Engineer: The target is the Arabidopsis thaliana tropinone reductase homolog At2g29370: MAKRGESLRDKPKWSLEGMTALVTGGSKGLGKAVVEELAMLGARVHTCARDETQLQESLREWQAKGLQVTTSVCDVSSRDQREKLMETVSSLFQGKLSILVPNVGIGVLKPTTECTAEEFSFIIATNLESTFHFSQLAHPLLKASGSGNIVLMSSVAGVVNLGNTSIYGATKGAMNQLARNLACEWASDNIRANSVCPWFITTPSTKDFLGDKDVKEKVESVTPLRRVGEANEVSSLVAFLCLPAASYITGQTICVDGGFTINGFSLP

The starting binder is a nanobody: QLQLVESGGGLVQAGGSMRLSCAASRNVTFDLAGWHRQAPGKQRELVAKIWEGKTSYADSVKGRFTISRDNTKNTVYLQMNSLKVEDTAVYYCAAFSWVLQETYWGQGTQVTVSS

Structure prediction before any mutation:
């Protein structure tokens, strides 16, 4: 417990210095915010994405800020590319990984009866299989770190109904359960596992849409805090969960949603 | 990964009609879709949008342009009637995916209205 007048940054439990991280999907959006947050707290971060141009642009930004970030191209829906990525990560971090944040996700917004088998298979492979497989591949590296941590980027769609999100929501709900299972199974290896469920978040890719009056009013009407969230409000929790200060938090599913998921119907 | 592809542009005489189409590279549904345009030397402007069946138009095109969508084909259309020379521009499709929480833009299609 911090004493009055003592800076929290003077305590080792509020630093990621010396830790290593893999964040998938870090070239834009929430993934980018997570990469930056972890790196600013002192972690060495490796990230990946499919779009090499976006990766190089983000890498230049991070290097200009003095952040320790490396990148590689990876399509997480490909088993072979996941294996190659983890070989790169193992080599880069000398067989030790402190933090794994699987963040890549896709989906469709359709009535369940309109979803195709191809859509189902692709979304399962990209969201759920990739996350499961990365966790398997990372386990020896996380164990070797002596204090491993997994944060699964889920969604409020894995907690409540958003309409027309059955496949996506199922994968995100499965991630929430996976975090619980891994938390219990890997506790003896000093590995914690949690999931984070964002609601509607402002990013450069959503900014123009969220300026639309109709969208803004809809989000505000169902969100107790009466606003969309910012990317750093999600990445702050992700980074907190990775800190030694969070060492007793495992197996949790935490919504970052301005109260959306617990805001039932309001009577007039 | 997900791309929007516009089609239907080209050359048309003033007073004529043209229909633009916008399709996603994958079979996904968008919540908000719209058309923007950028004339030479001008800023990109919103022309039309569609949100949950509700449509909205820039004053300069009201009564002449109609936006619509076909969710079974995952396609958004812009029907442009009574075209004027000042409608000459590159037309861009834009869409927002609620699930991915991202806005996507097409590469644009040229519309040229000759007098």
């Amino acid at each position: 417990m911090a004493k009055r007048g003592e800076s929290l940054r003077d305590k080792p439990k509020w630093s990621l210095e010396g830790m290593t991280a893999l964040v998938t999907g870090g070239s834009k959006g929430l993934g980018k915010a997570v990469v930056e947050e972890l790196a600013m707290l002192g972690a060495r971060v490796h990230t990946c994405a499919r779009d090499e141009t976006q990766l190089q642009e983000s890498l230049r930004e991070w290097q200009a800020k003095g952040l320790q970030v490396t990148t590689s191209v990876c399509d997480v829906s490909s088993r072979d590319q996941r294996e190659k990525l983890m070989e790169t990560v193992s080599s880069l971090f000398q067989g030790k990984l402190s933090i794994l944040v699987p963040n890549v996700g896709i989906g469709v917004l359709k009535p369940t009866t309109e979803c195709t088998a191809e859509e189902f298979s692709f979304i399962i492979a990209t969201n759920l299989e990739s996350t499961f497989h990365f966790s398997q591949l990372a386990h020896p590296l996380l164990k070797a770190s002596g204090s491993g941590n997994i944060v699964l980027m889920s969604s409020v769609a894995g907690v409540v109904n958003l309409g027309n999100t059955s496949i996506y929501g199922a994968t995100k709900g499965a991630m929430n359960q996976l975090a619980r299972n891994l938390a219990c199974e890997w506790a003896s290896d000093n590995i914690r596992a949690n999931s984070v469920c964002p609601w509607f978040i402002t990013t450069p890719s959503t900014k123009d849409f969220l300026g639309d009056k109709d969208v803004k009013e809809k989000v505000e009407s169902v969100t107790p805090l009466r606003r969309v969230g910012e990317a750093n409000e999600v990445s702050s929790l992700v980074a907190f969960l990775c800190l030694p200060a969070a060492s007793y938090i495992t197996g949790q599913t935490i919504c970052v949603d301005g109260g959306f998921t617990i805001n039932g119907f309001s009577l007039p | 990964q997900l791309q929007l592809v516009e089609s239907g542009g080209g050359l048309v005489q003033a007073g004529g009609s043209m229909r633009l189409s916008c399709a996603a590279s994958r079979n996904v549904t968008f919540d908000l879709a719209g058309w923007h345009r950028q004339a030479p030397g001008k800023q990109r402007e919103l022309v039309a949008k569609i949100w949950e069946g509700k449509t909205s138009y820039a004053d300069s095109v009201k009564g002449r342009f109609t936006i619509s969508r076909d969710n079974t084909k995952n396609t958004v259309y812009l029907q442009m009637n009574s075209l004027k020379v000042e409608d000459t521009a590159v037309y861009y499709c834009a869409a927002f995916s609620w699930v991915l929480q991202e806005t996507y833009w097409g590469q644009g299609t040229q519309v040229t209205v000759s007098s």

Where do they meet?

Analyst: Mostly along target loops and nearby helices. Of the binder's three recognition loops, CDR1 lies by target V108 and L109, CDR2 faces D212 through K218, and CDR3 reaches I106, Y168, F200 and F209. Numbering is sequential along each chain and follows no antibody scheme. All structures and outcomes here are computed rather than measured.

Engineer: Does F30→Y, in CDR1, outperform the starting design at binding?

Analyst: Yes, it is predicted to. The phenylalanine has no stable contact, whereas tyrosine rests against target L109, K110 and P111 and hydrogen-bonds to E114. The added hydroxyl probably helps seat the ring, though binder T29 lets go of target L109. This variant becomes the current lead.

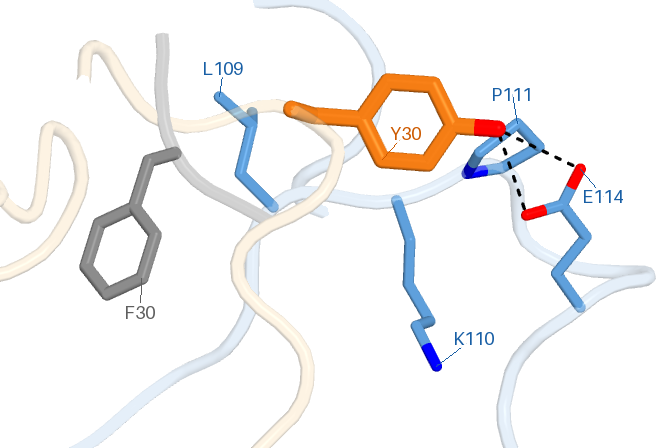
F30→Y, with the old side chain in gray, the new one in orange, and target L109, K110, P111 and E114 in blue. The close-ups each come from a single predicted structure, whose polar contacts are dashed; the text follows the consensus of the predictions, so the two can differ.

Engineer: Does binding survive N27→L, also in CDR1, intact?

Analyst: No, predicted binding weakens. Asparagine only grazes target K110. Leucine finds target F122, but binder Y30 loses its packing along L109 to P111, which may outweigh the new hydrophobic contact. N27 stays.

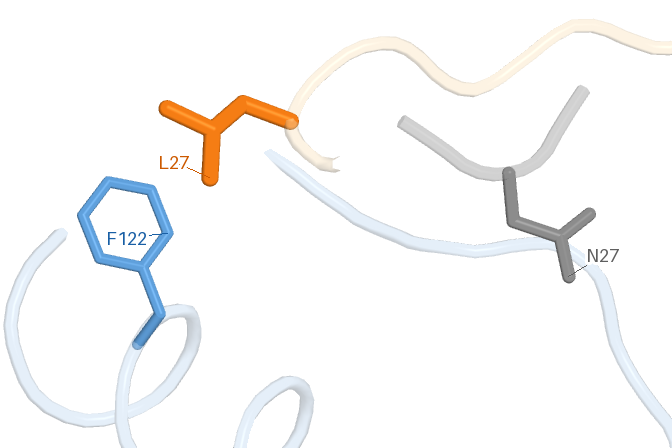
N27→L beside target F122, with the old binder overlaid on the new pose.

Engineer: Good or bad for binding: Y30→M in CDR1 with F96→N in CDR3?

Analyst: Very bad, by prediction. In the current lead, Y30 holds the target's L109 to E114 stretch and F96 lies against target T206 and F209. The variant cannot be placed reliably. Removing two aromatic anchors is a plausible cause, but their shares cannot be separated. Neither edit is kept.

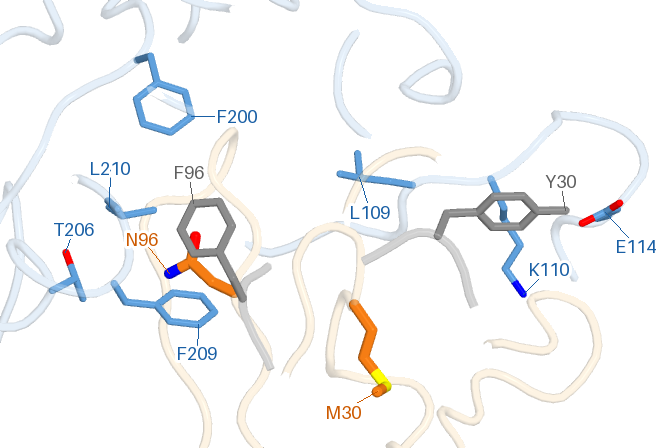
Y30→M and F96→N with target L109, K110, E114, F200, T206, F209 and L210.

Engineer: Where does E52→Y in CDR2 plus L100→F in CDR3 stand relative to the current lead?

Analyst: Behind it in predicted binding, so both are dropped. Binder E52 brushes target K218, and L100 sits against target I106. The variant's pose is uncertain, so contacts cannot tell us whether lost charge or added bulk is responsible.

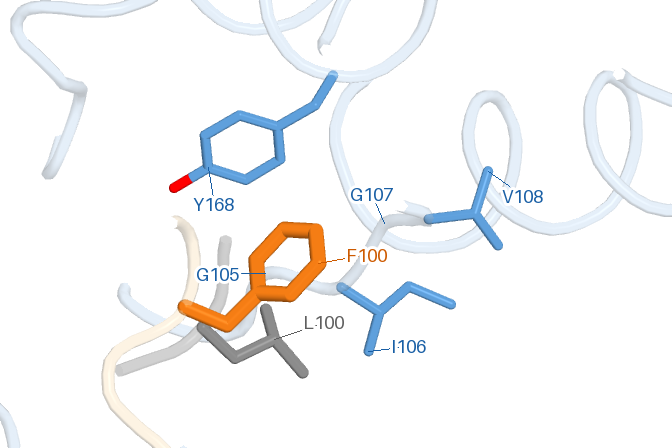
L100→F with target G105, I106, G107, V108 and Y168.

Engineer: Is binding worse or better with D31→N in CDR1?

Analyst: Worse, as modelled, so D31 stays. Aspartate hardly reaches target L109, and asparagine makes no lasting contact. The edit removes a negative charge with little change in shape, but the contacts don't explain the decline.

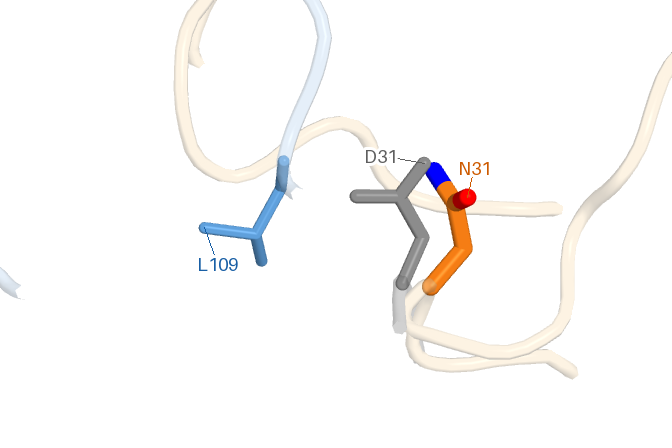
D31→N near target L109.

Engineer: True or false: L100→E, in CDR3, would outperform the current lead.

Analyst: True, in the predictions. Glutamate preserves leucine's contact with target I106 and adds a hydrogen bond to the G107 backbone. Binder V99 and Q1 also gain hydrogen bonds, to target Y168 and R50 respectively. This loop seems to suit a side chain with a carbon stem for packing and a polar tip for exposed backbone. E100 joins the current lead.

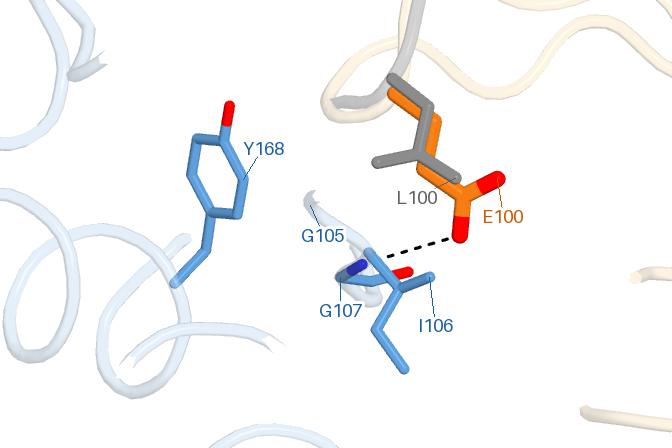
L100→E with target G105, I106, G107 and Y168.

Engineer: Does the CDR3 pair W98→Y and V99→M outperform the current lead?

Analyst: No, it is expected to underperform. Position 98 keeps target L109 but trades F200 and V215 for F209. Position 99 keeps target G107 and V108 but loses T165 and Y168, and binder E100 loses its bond to G107. Compact valine may fit better than long, flexible methionine, though either edit could be at fault. Both are set aside.

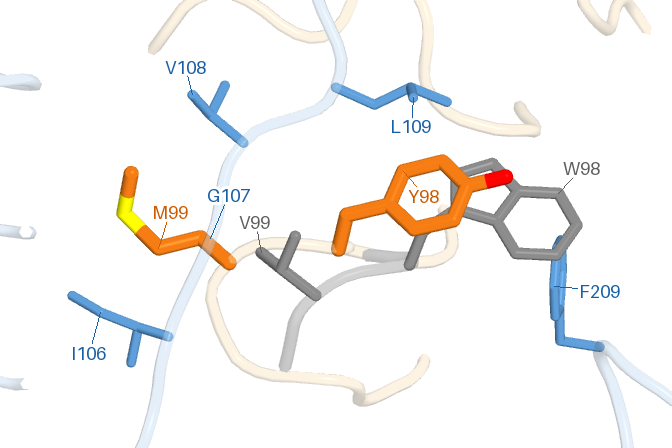
W98→Y and V99→M with target I106 through L109 and F209, the old binder overlaid on the new pose.

Engineer: Does binding survive F96→R and V99→Y, both in CDR3, intact?

Analyst: No, computed binding weakens sharply, and no trustworthy pose emerges. In the current lead, F96 meets target T206, F209 and L210, while V99 nestles among G107, V108, T165 and Y168. A charge on that largely nonpolar patch, a bulky ring in valine's place, or both could be the trouble. Neither carries forward.

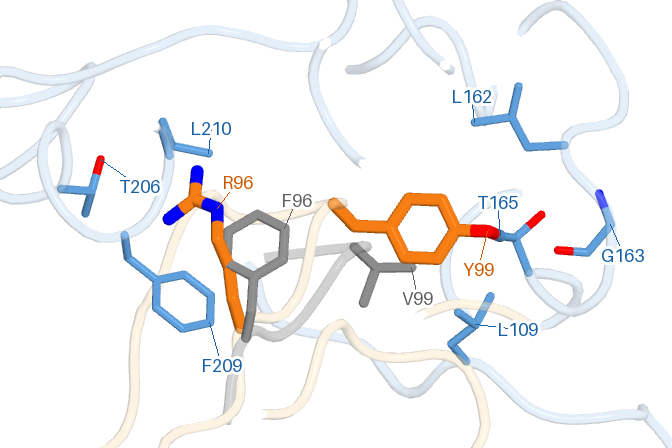
F96→R and V99→Y with target L109, L162, G163, T165, T206, F209 and L210.

Engineer: Good or bad for binding: Y30→F in CDR1?

Analyst: Bad, by a large predicted margin. Without its hydroxyl, the ring loses both the bond to target E114 and its seat on L109, K110 and P111. Binder N27 and T29 find other contacts, but Q101 loses its bond to target W199. This single edit suggests that a ring alone is not enough here, and Y30 stays.

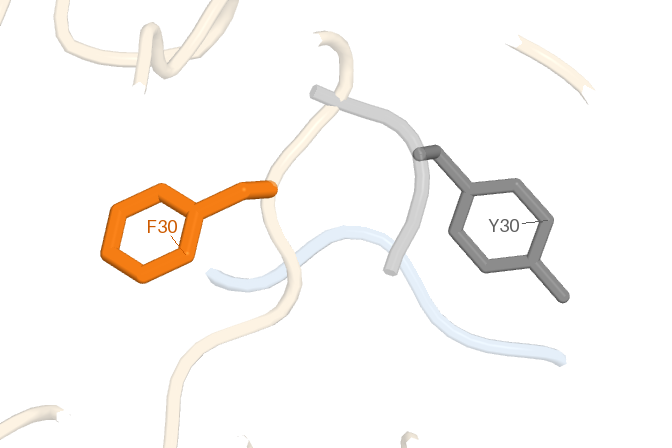
Y30→F, with the old binder overlaid on the new pose and no target residue near enough to draw.

Engineer: Where does K49→R, in CDR2, stand against the current lead?

Analyst: About level in predicted binding. Both side chains form salt bridges with target D212 and D214, so either positive charge appears to serve. Binder Y30 loses its bond to target E114 at no clear cost, suggesting that this bond is not tyrosine's whole contribution. K49 remains.

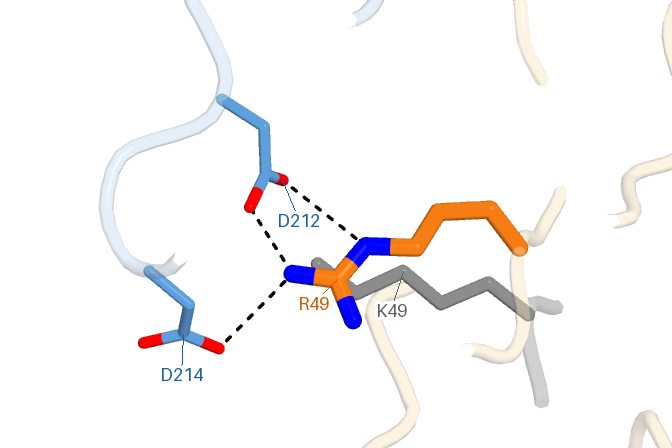
K49→R with target D212 and D214.

Engineer: Is binding worse or better with Q101→L in CDR3?

Analyst: Worse, by prediction. Leucine still touches target F200, but it cannot reproduce glutamine's hydrogen bonds to the backbone of W199 and I201. Binder Q1 also loses its bond to target R50. The missing polar contacts probably explain the drop, and Q101 stays.

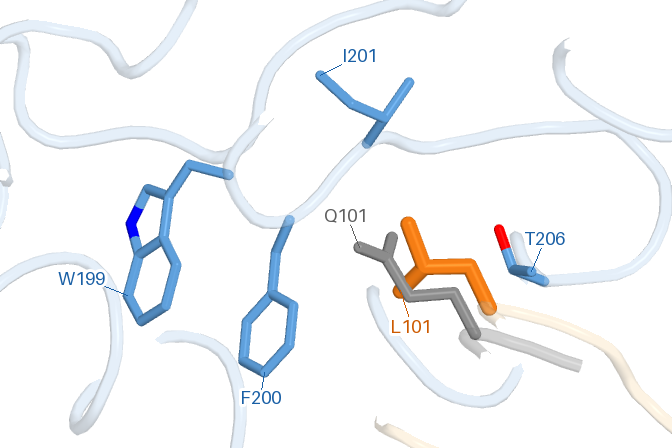
Q101→L with target W199, F200, I201 and T206.

Engineer: True or false: L32→Y in CDR1 with W98→F in CDR3 would outperform the current lead.

Analyst: True, as computed, and both carry forward. Tyrosine retains leucine's contact with target F209, extends to V215 and D212, and hydrogen-bonds to D212. The smaller ring at 98 gives up target L109 but keeps F200 and V215. Tyrosine plausibly suits this border between nonpolar and acidic surface, but the gain belongs to the pair.

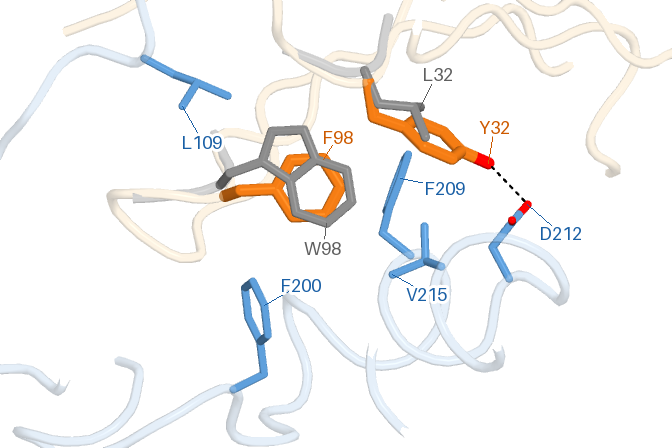
L32→Y and W98→F with target L109, F200, F209, D212 and V215.

Engineer: Does T103→S, in CDR3, outperform the current lead?

Analyst: Yes, in modelled binding. Like threonine, serine bonds to the target's S205 backbone and touches F209. The difference appears next door, where binder E102 gains a hydrogen bond to S205. Shedding a methyl group may let the loop settle more comfortably. S103 is kept.

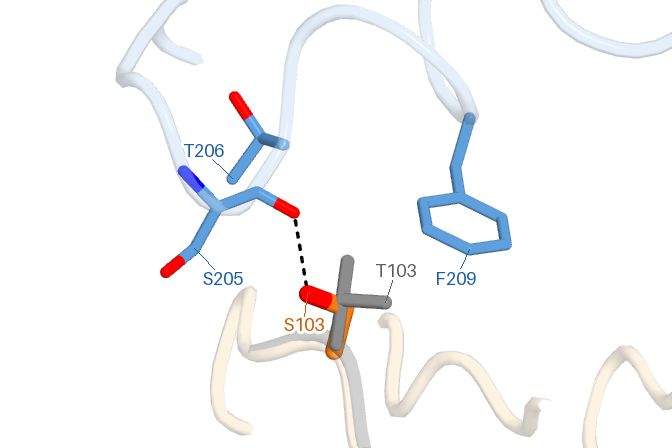
T103→S with target S205, T206 and F209.

Engineer: Does binding survive F98→V, in CDR3, intact?

Analyst: No, it is predicted to weaken. Valine keeps target F200 and picks up L109 and F209, but loses V215. Binder W51 also comes away from target D214, V215 and K218. The larger ring may help support that neighboring packing, and F98 stays.

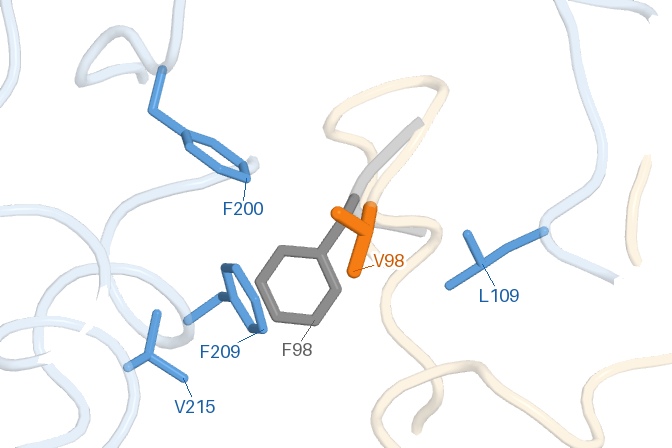
F98→V with target L109, F200, F209 and V215.

Engineer: Good or bad for binding: N27→W in CDR1?

Analyst: Bad, in the predictions. Asparagine now rests on target K110, while tryptophan instead reaches V108, E119 and F122, and binder V99 shifts from target L109 to V108 and T165. As with leucine, a hydrophobic side chain reaching F122 may disturb the fit elsewhere. N27 remains.

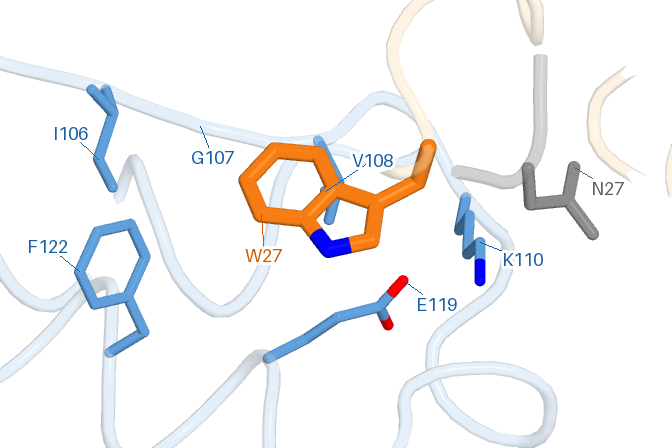
N27→W with target I106, G107, V108, K110, E119 and F122.

Engineer: Where does Y32→K, in CDR1, stand relative to the current lead?

Analyst: Behind it in computed binding. Lysine forms salt bridges with target D212 and D214 but gives up tyrosine's packing on F209 and V215. Binder K49 loses its own bridge to D214, while W51 loses target K218 and A94 loses F209. The new charge seems to compete with K49 while sacrificing nonpolar contact, and Y32 stays.

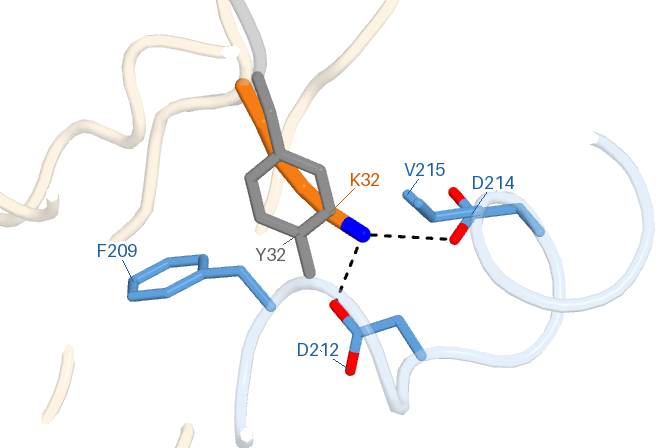
Y32→K with target F209, D212, D214 and V215.

Engineer: Which design ranks best overall?

Analyst: The one carrying F30→Y, L32→Y, W98→F, L100→E and T103→S. It is predicted to bind far better than the start, with a confidently modelled interface. Its sequence is: QLQLVESGGGLVQAGGSMRLSCAASRNVTYDYAGWHRQAPGKQRELVAKIWEGKTSYADSVKGRFTISRDNTKNTVYLQMNSLKVEDTAVYYCAAFSFVEQESYWGQGTQVTVSS

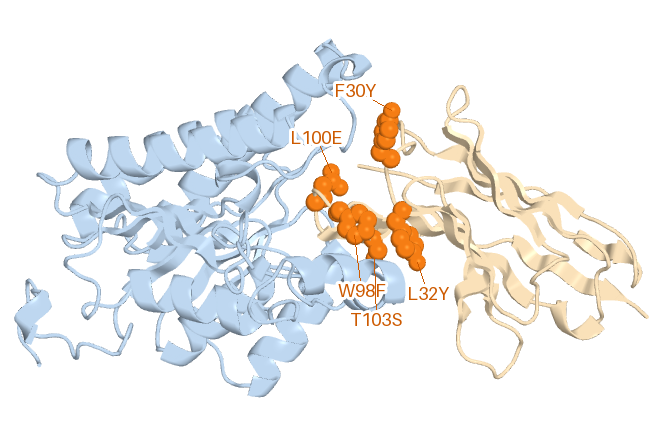
The final complex, with the target in pale blue, the binder in pale orange and side chains that differ from the start as orange spheres.

Engineer: What does this target want from a binder?

Analyst: The predictions favor aromatic packing edged with well-placed polar groups. In CDR1, that means tyrosine at 30 for the target's L109 to E114 stretch, and tyrosine at 32 to span F209, D212 and V215. Binder F96 and F98 cover the nonpolar surface of target F200, F209, L210 and V215, with W51 alongside and compact V99 against target Y168.

Around that core, they favor side chains that can bond to target backbone: glutamate at 100 for G107, glutamine at 101 for W199 and I201, and a small serine at 103 for S205. Lysine or arginine at 49 matches target D212 and D214, while binder E52 and E102 pair with target K218 and K28.

They disfavor removing the hydroxyl at binder position 30, placing large hydrophobic residues at 27, or using asparagine at 31, lysine at 32, valine at 98 or leucine at 101. Replacing F96 or V99 also looks risky, although that evidence comes only from paired edits. A new contact deserves caution whenever it unseats the packing of its neighbors.